The starting design is a nanobody that lies along loops, a strand and the start of a helix on its target, an Immunity protein 35 domain-containing protein from Chryseobacterium (possibly a single domain of it). All structures and binding outcomes here are computed, not measured. Numbering runs sequentially along each chain, not by an antibody scheme.

Target: MLNNEKMDKIAERYVKKISENINVELIIPNDVIIDKSYGRIYFYGAKDYKKHRLAGNGPFLVRNDTGIVIPFGTAMDVDYYIKGYEDGTWKPASYGVWDPN

Starting nanobody: QVQLVESGGGLVQAGASLRLSCAASGSYDKSYSHSYGWYRQAPGKQRELVAAIFDRTGIPNYADSVKGRFTISRDRAKNMVYLQMNSLKPEDTAVYYCNFKEYFRTGTESSWGQGTQVTVSS

In silico complex, binder last:
Amino acid sequence: MLNNEKMDKIAERYVKKISENINVELIIPNDVIIDKSYGRIYFYGAKDYKKHRLAGNGPFLVRNDTGIVIPFGTAMDVDYYIKGYEDGTWKPASYGVWDPN
Amino acid sequence: QVQLVESGGGLVQAGASLRLSCAASGSYDKSYSHSYGWYRQAPGKQRELVAAIFDRTGIPNYADSVKGRFTISRDRAKNMVYLQMNSLKPEDTAVYYCNFKEYFRTGTESSWGQGTQVTVSS
């Protein structure tokens, strides 16, 4: 099982990859991270949000067993995705899932 | 408990602008982080996120459907949350709800306003 430090590093790598693709500096606020028995859920946004109005920057889960990143959507509240993921009523699109290995 | 009261809805033509306001009051455990947001629900659809803003950092996020058209903002001194809606389209027609969300270590909890109707005619 990955510890919090390793999951946080994966989260930073994921967000850095997005940041480079869109050419916008991004940050992960550290005070809204949600701990689950299966991993950690993170949010992110533009560092200079007055210059950059992001859309589609939904929260994402880093799995503690594999380090795989599961992006949630932005169309619904985060609780919709958490509940749906946990009870199997929502699944991520396979092309959005990121394996950091 | 946090109470939320929305205002500013109405009937407008496509292409028009509206500004929604949400007055927040009451108390919550300030040791937890929180966000304010706007959600909307059209007839026959699920309630969806429009925009949210983390109170401490001011970082916003937006649904793809409102990209570039809507702006969420926070007035901490007046305890107000705003949604500036520009270039309105008929598909923006919905009841808009103000949301307050607390972030606990293992989950979240929300408080909701009663909603304000926005109708955009073509």
């Amino acid at each position: 099982m990955l510890n919090n430090e390793k999951m946080d590093k994966i989260a930073e790598r994921y967000v850095k990859k997005i940041s480079e693709n869109i050419n916008v500096e991004l940050i992960i606020p550290n005070d809204v991270i949600i701990d689950k028995s299966y991993g950690r859920i993170y949010f992110y946004g533009a560092k200079d949000y007055k210059k950059h109005r992001l859309a589609g920057n939904g929260p994402f889960l880093v799995r503690n067993d594999t380090g795989i990143v599961i992006p949630f959507g932005t169309a619904m509240d985060v609780d919709y995705y958490i509940k749906g993921y946990e009870d199997g009523t929502w699944k991520p699109a396979s092309y959005g899932v990121w394996d950091p290995n | 408990q946090v109470q939320l009261v929305e205002s500013g809805g109405g009937l407008v033509q496509a292409g028009a602008s509206l500004r929604l306001s949400c007055a927040a009051s009451g108390s919550y455990d300030k040791s937890y982080s929180h966000s304010y947001g706007w959600y909307r629900q059209a007839p026959g659809k699920q309630r969806e996120l429009v925009a949210a803003i983390f109170d401490r950092t001011g970082i916003p996020n937006y649904a793809d459907s409102v990209k570039g058209r809507f702006t969420i903002s926070r007035d901490r001194a007046k305890n107000m949350v705003y949604l500036q809606m520009n270039s309105l389209k008929p598909e923006d027609t919905a009841v808009y709800y103000c949301n307050f969300k607390e972030y606990f270590r293992t989950g979240t909890e929300s408080s909701w306003g009663q909603g304000t109707q926005v109708t955009v005619s073509s």

The binder's CDR1 meets target Asp31, while CDR2 spreads over target Ile27, Pro29, Val32, Phe43 and Tyr49. CDR3 follows the strand from target Ile34 to Lys36 and reaches Asp77 and Asp79. The framework adds contacts around target Arg53 to Gly56 and Ala75 to Asp77. Each candidate carries replacements in the binder and is compared with the parent sequence, the best design up to that point.

The first candidate, Gly58→Ile + Gly107→Phe, is predicted to be a far worse binder than the starting design. These glycines, in CDR2 and CDR3, only graze target Tyr49 and Ile34 respectively. The candidate has no reliable placement on the target. Either site may lack room for a large side chain, but the pair cannot tell us which.

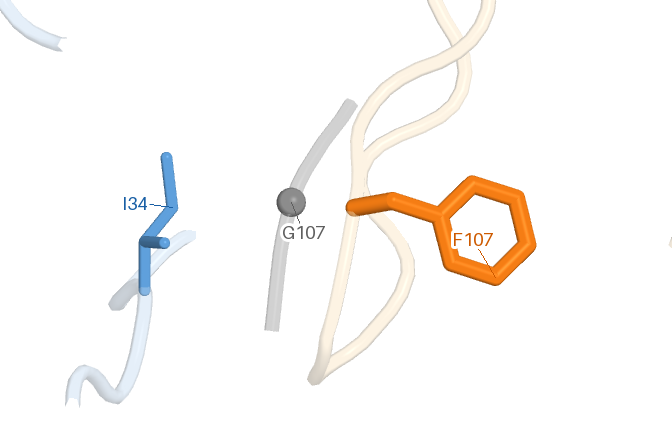
Gly107→Phe near target Ile34, overlaid on the parent pose, with the old side chain gray, the new one orange and target residues blue. Dashes in these pictures mark polar contacts in a single prediction; the text counts only contacts that most of the models share.

With Gly58→Leu + Lys101→His, predicted affinity drops sharply. Binder Lys101, in CDR3, forms salt bridges with target Asp77 and Asp79 and rests against Val78. Histidine is shorter and mostly neutral, so it probably cannot serve both acids, though the binding mode is unresolved and Leu58 may share the blame.

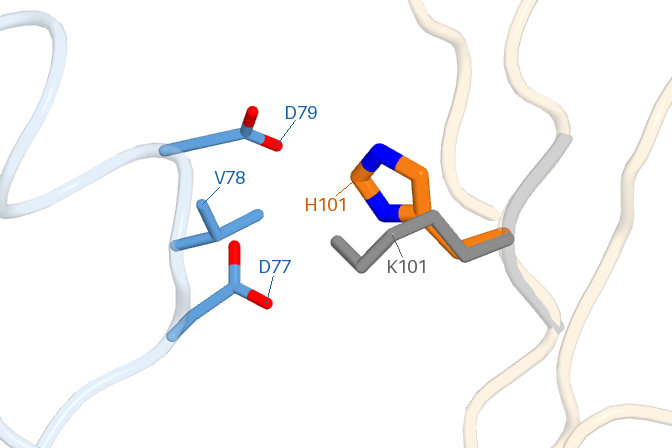
Lys101→His overlaid on the parent pose, beside target Asp77, Val78 and Asp79.

The model suggests that Tyr103→Glu leaves affinity lower than before. This CDR3 ring lies against target Val32 and Phe43. No dependable complex emerges with glutamate, which plausibly suffers from bringing a charge to a hydrophobic patch.

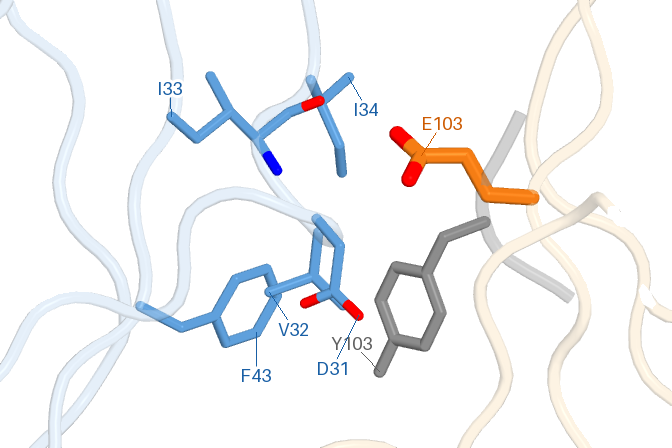
Tyr103→Glu overlaid on the parent pose, near target Val32, Ile34 and Phe43.

Lys101→His + Arg105→Ile greatly weakens predicted binding and leaves the pose uncertain. The lysine's salt bridges are again the likely casualty. Binder Arg105, also in CDR3, makes a main-chain hydrogen bond with target Asp35, which isoleucine could in principle keep, so its share is unclear.

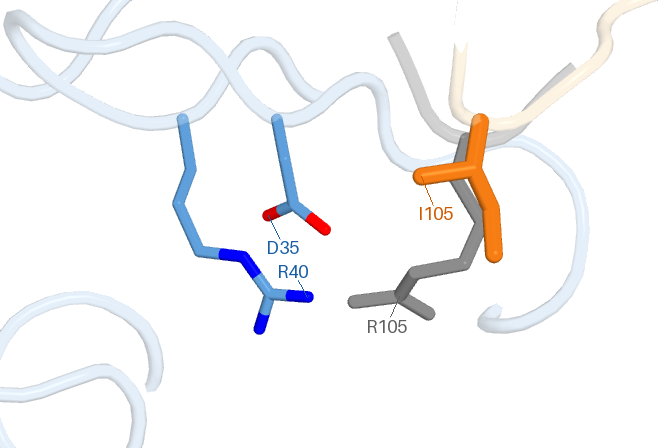
Arg105→Ile overlaid on the parent pose, near target Asp35 and Arg40.

The Ser33→Gly + Phe104→Leu candidate is a better predicted binder than the parent sequence. In CDR1, serine's contacts with target Asp31 give way to a single backbone-to-backbone hydrogen bond from glycine. In CDR3, Leu104 brushes target Ile33 where phenylalanine had no lasting contact, and binder Tyr103 now also reaches target Ile34. The smaller residues may let the loops settle closer, but neither can be credited alone. Both are carried forward.

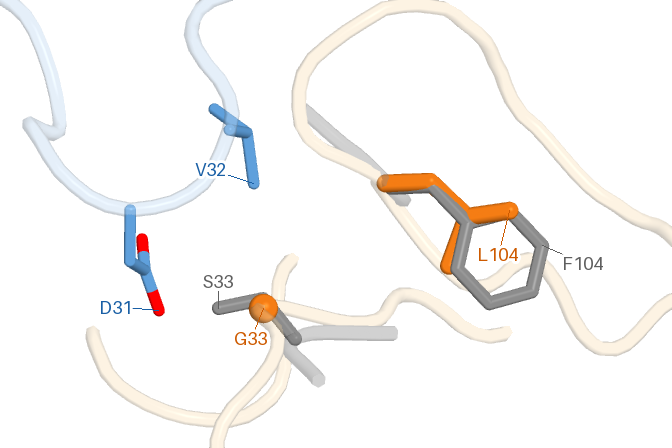
Ser33→Gly + Phe104→Leu, with target Asp31 and Val32.

For Arg105→Lys + Gly107→Pro, computed affinity falls steeply, and no trustworthy pose remains. Lysine keeps the charge at binder position 105, whereas proline restricts the backbone beside target Ile34. Distortion of the stretch that pairs with target Asp35 is a reasonable but untested explanation.

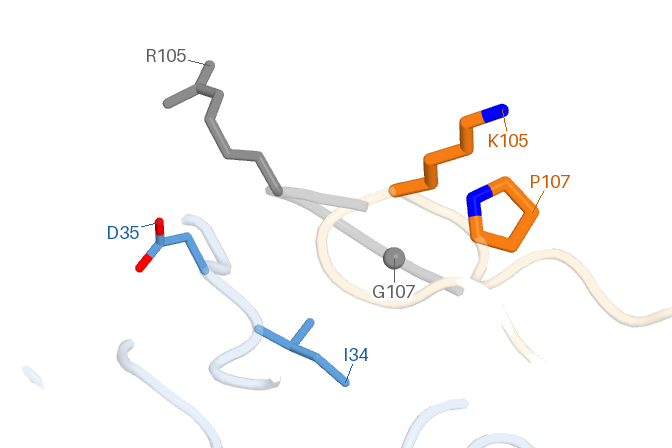
Arg105→Lys + Gly107→Pro overlaid on the parent pose, beside target Ile34 and Asp35.

The model puts affinity for Tyr103→Glu + Gly107→Arg far below that of the parent sequence. The tyrosine now covers target Val32, Ile34 and Phe43, and the glycine sits at the edge of Ile34. Two charges seem poorly suited to this surface, although the new contacts are unresolved. Glutamate was already unfavorable alone, so little can be said about arginine.

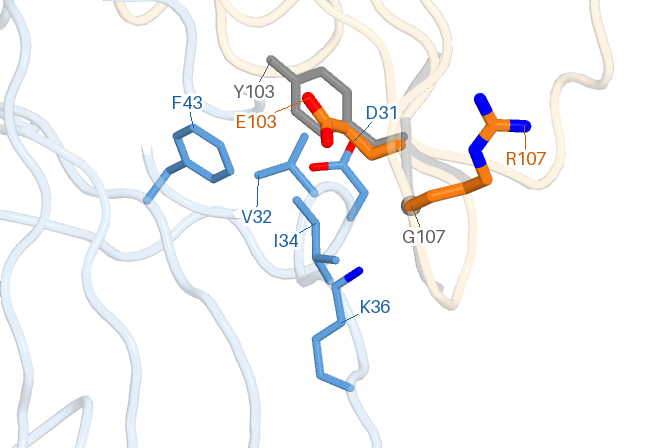
Tyr103→Glu + Gly107→Arg, with target Val32, Ile34, Lys36 and Phe43.

Gly58→Ala + Arg105→Gln is expected to weaken binding severely, and the candidate finds no clear placement. Alanine adds only a methyl near target Tyr49, and glutamine could keep the main-chain bond to target Asp35, so the contacts do not explain the loss. CDR2 may need a backbone shape that glycine allows.

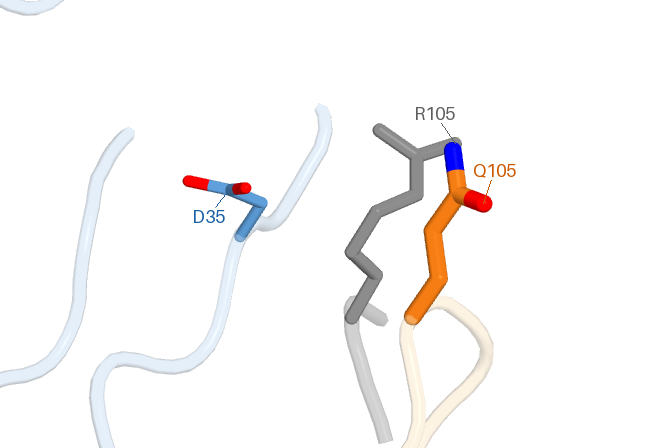
Arg105→Gln overlaid on the parent pose, beside target Asp35.

The Lys101→Met candidate is modelled as a much poorer binder, with no settled pose. Methionine has similar reach and could still touch target Val78, but it cannot form salt bridges with Asp77 and Asp79. As a lone replacement, it is good evidence that the lysine's charged tip matters.

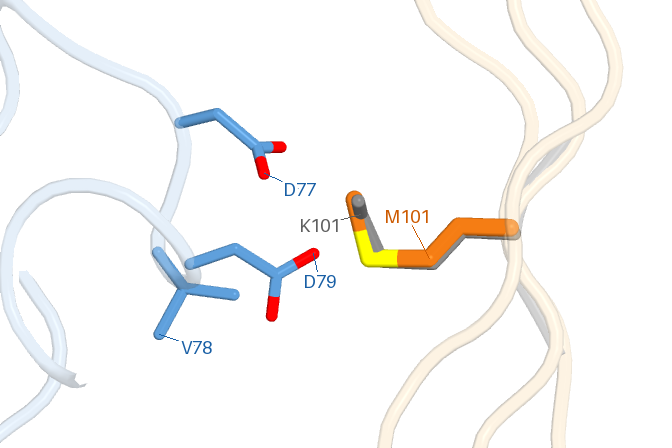
Lys101→Met overlaid on the parent pose, facing target Asp77, Val78 and Asp79.

With Lys101→Arg + Tyr103→Ile, predicted affinity decreases heavily and the docking becomes unreliable. Arginine keeps a positive charge for the two target aspartates but changes its shape, while isoleucine removes the ring over target Val32, Ile34 and Phe43. Either could be responsible.

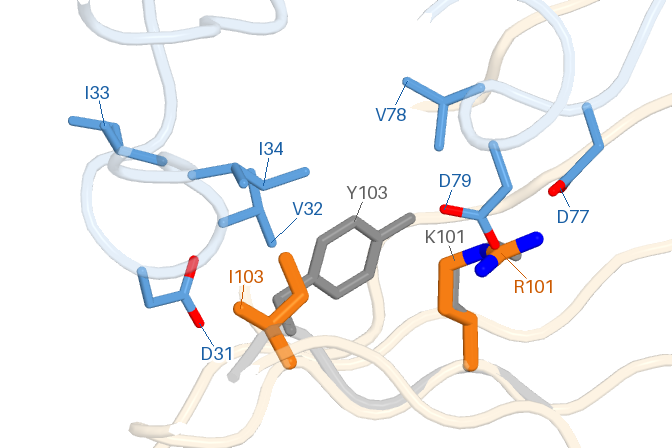
Lys101→Arg + Tyr103→Ile overlaid on the parent pose, near target Val32, Ile34, Asp77 and Asp79.

The model suggests that Tyr103→Met leaves affinity much lower than before, again without a credible pose. Hydrophobicity alone is apparently not enough here. Tyrosine's flat ring probably fits target Val32, Ile34 and Phe43 in a way a flexible chain cannot.

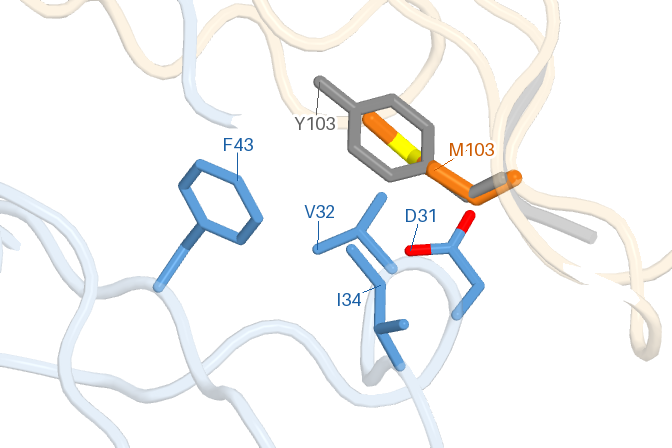
Tyr103→Met overlaid on the parent pose, near target Val32, Ile34 and Phe43.

Gly58→Glu + Thr108→Ile strongly weakens computed binding. Binder Thr108, in CDR3, hydrogen-bonds to target Asp79, and isoleucine has no hydroxyl to offer. The glycine near target Tyr49 goes too, and with the complex poorly defined the two effects cannot be separated.

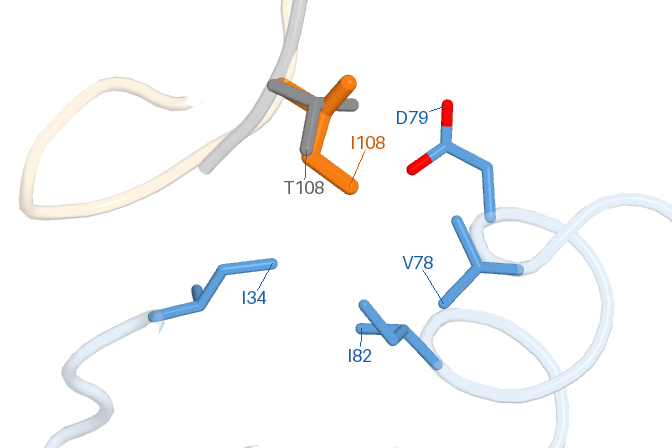
Thr108→Ile, with target Ile34, Val78, Asp79 and Ile82.

The Gly33→Lys + Tyr103→Trp candidate is predicted to bind far worse than the parent sequence and has no convincing placement. Lysine might seem to suit target Asp31, but it could crowd the close backbone contact that glycine makes there. Tryptophan stays aromatic yet may be too large for the patch around target Phe43.

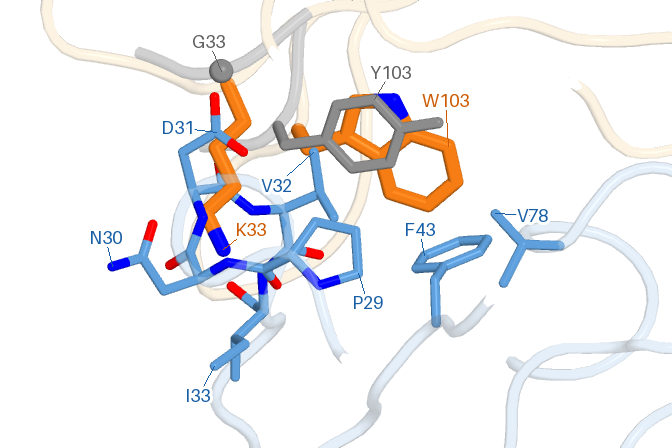
Gly33→Lys + Tyr103→Trp overlaid on the parent pose, near target Asp31, Val32 and Phe43.

For Thr108→Glu, expected affinity falls a long way, and the pose is left in doubt. A hydrogen-bond donor to target Asp79 becomes a negative charge near both Asp77 and Asp79, so repulsion probably compounds the missing bond.

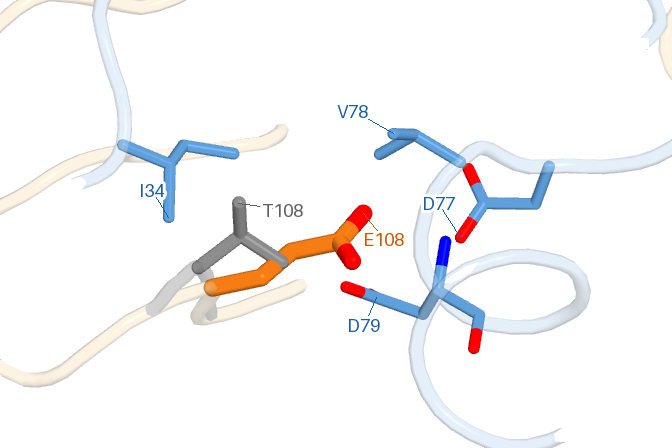
Thr108→Glu overlaid on the parent pose, near target Ile34, Asp77 and Asp79.

The model places Thr108→Leu far below the parent sequence in affinity. Here the contacts are resolved: leucine leans on target Ile34, but the hydrogen bond to Asp79 is gone. Binder Lys101 also loses its salt bridge to target Asp79, and binder Arg56 a hydrogen bond to target Asn30. Threonine seems to support a polar network that a hydrophobic contact cannot replace.

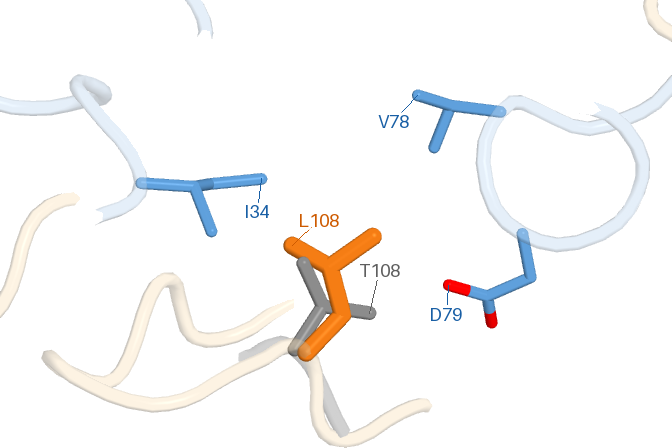
Thr108→Leu, with target Ile34, Val78 and Asp79.

Gly107→Ser strengthens predicted binding. Serine, like glycine, only skims target Ile34, and binder Phe54 loses contact with target Pro29, so the contacts do not account for the gain. A small side chain may steady CDR3 where phenylalanine, proline and arginine might disturb it. This candidate becomes the parent sequence.

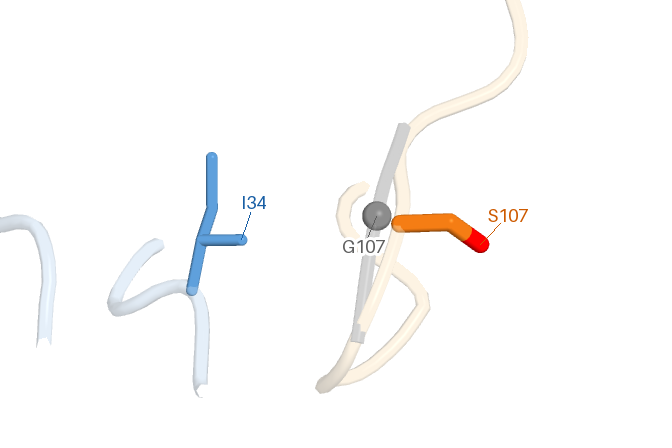
Gly107→Ser beside target Ile34.

The Pro60→Ile + Glu109→Thr candidate is computed to be a better binder than the parent sequence. In CDR2, Ile60 keeps proline's contact with target Tyr49 and adds a backbone hydrogen bond to Asn57. Binder Thr57 and Ile59 now touch target Pro29, and Ile59 also reaches Tyr44. Position 109 in CDR3 has no persistent contact either way. The pattern suggests that CDR2 seats better, though removing a negative charge could also help. Both replacements are kept.

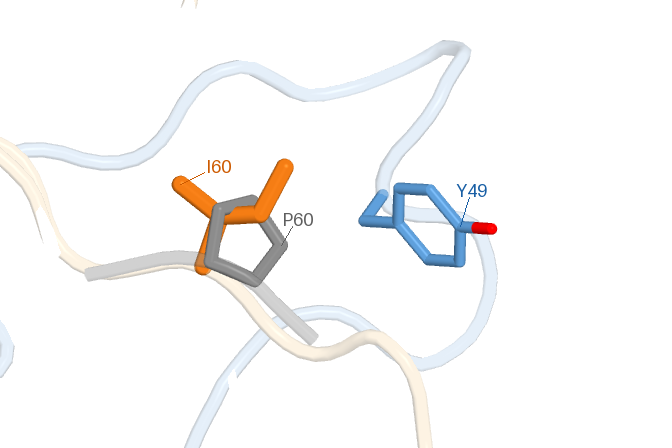
Pro60→Ile against target Tyr49.

With Lys30→Ser + Tyr32→Ile, predicted affinity is roughly maintained. Neither CDR1 position holds a regular target contact before or after, which may explain the tolerance. Binder Gly33 loses its backbone bond to target Asp31 at no clear cost. The parent sequence stays as it is.

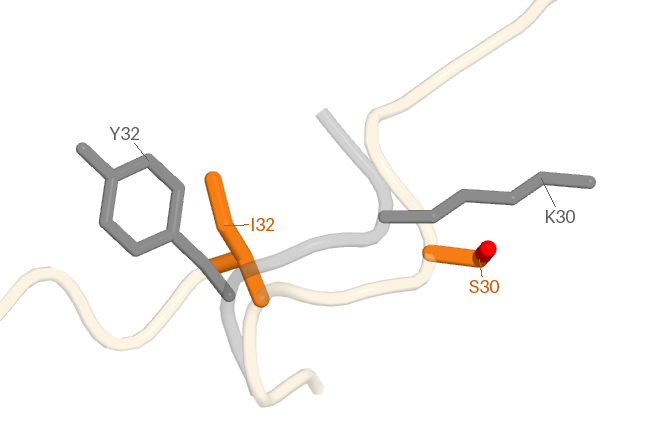
Lys30→Ser + Tyr32→Ile, with no target residue close enough to be drawn.

The model suggests that Phe54→Leu + Gly58→Asp leaves affinity far lower than before, with no well-defined complex. Leucine removes the CDR2 ring resting on target Val32 and Phe43, and aspartate replaces the glycine near Tyr49. Every candidate that alters binder Gly58 fares badly, but each carries a second replacement, so the case against changing it is circumstantial.

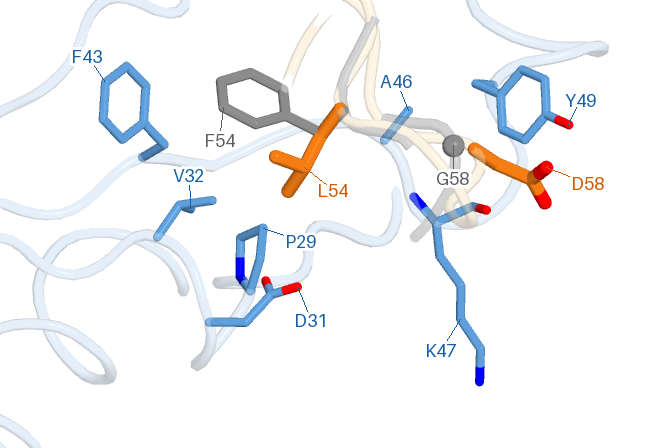
Phe54→Leu + Gly58→Asp overlaid on the parent pose, near target Val32, Phe43 and Tyr49.

The best design overall carries Ser33→Gly + Pro60→Ile + Phe104→Leu + Gly107→Ser + Glu109→Thr. It is predicted to bind far better than the starting design, and its interface is modelled with confidence.

Final nanobody: QVQLVESGGGLVQAGASLRLSCAASGSYDKSYGHSYGWYRQAPGKQRELVAAIFDRTGIINYADSVKGRFTISRDRAKNMVYLQMNSLKPEDTAVYYCNFKEYLRTSTTSSWGQGTQVTVSS

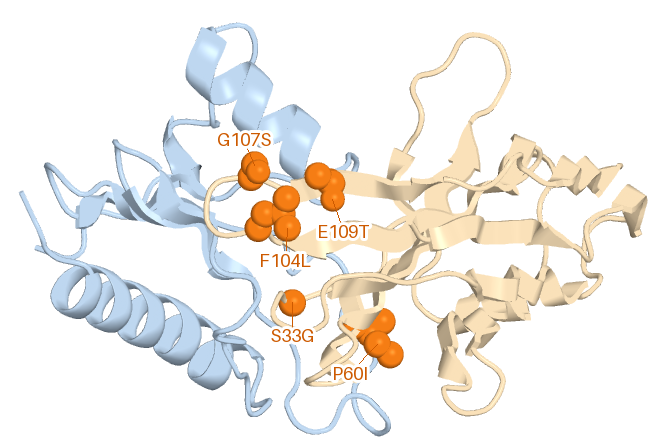
The whole final complex, with the target pale blue, the binder pale orange and the side chains that differ from the start as orange spheres.

Against this target, the predictions most clearly favor three binder side chains: Lys101 to bridge target Asp77 and Asp79, Thr108 to hydrogen-bond with Asp79, and the Tyr103 ring to cover target Val32, Ile34 and Phe43. Binder Phe54 shares that hydrophobic patch and, like Gly58 and Arg105, is safest retained, though none of the three is tested alone. The main-chain pairing of CDR3 with target Asp35 and Lys36 persists in the best design, as do framework contacts around target Arg53 and Asp77.

The predictions also favor a small serine at binder position 107 and, as pairs, Gly33 with Leu104 and Ile60 with Thr109. Binder positions 30 and 32 appear tolerant. They argue against removing the charge at 101, putting an acid or a flexible hydrophobic chain at 103, or trading the hydroxyl at 108 for an acid or a hydrophobe. More tentatively, they disfavor bulk or proline at 107.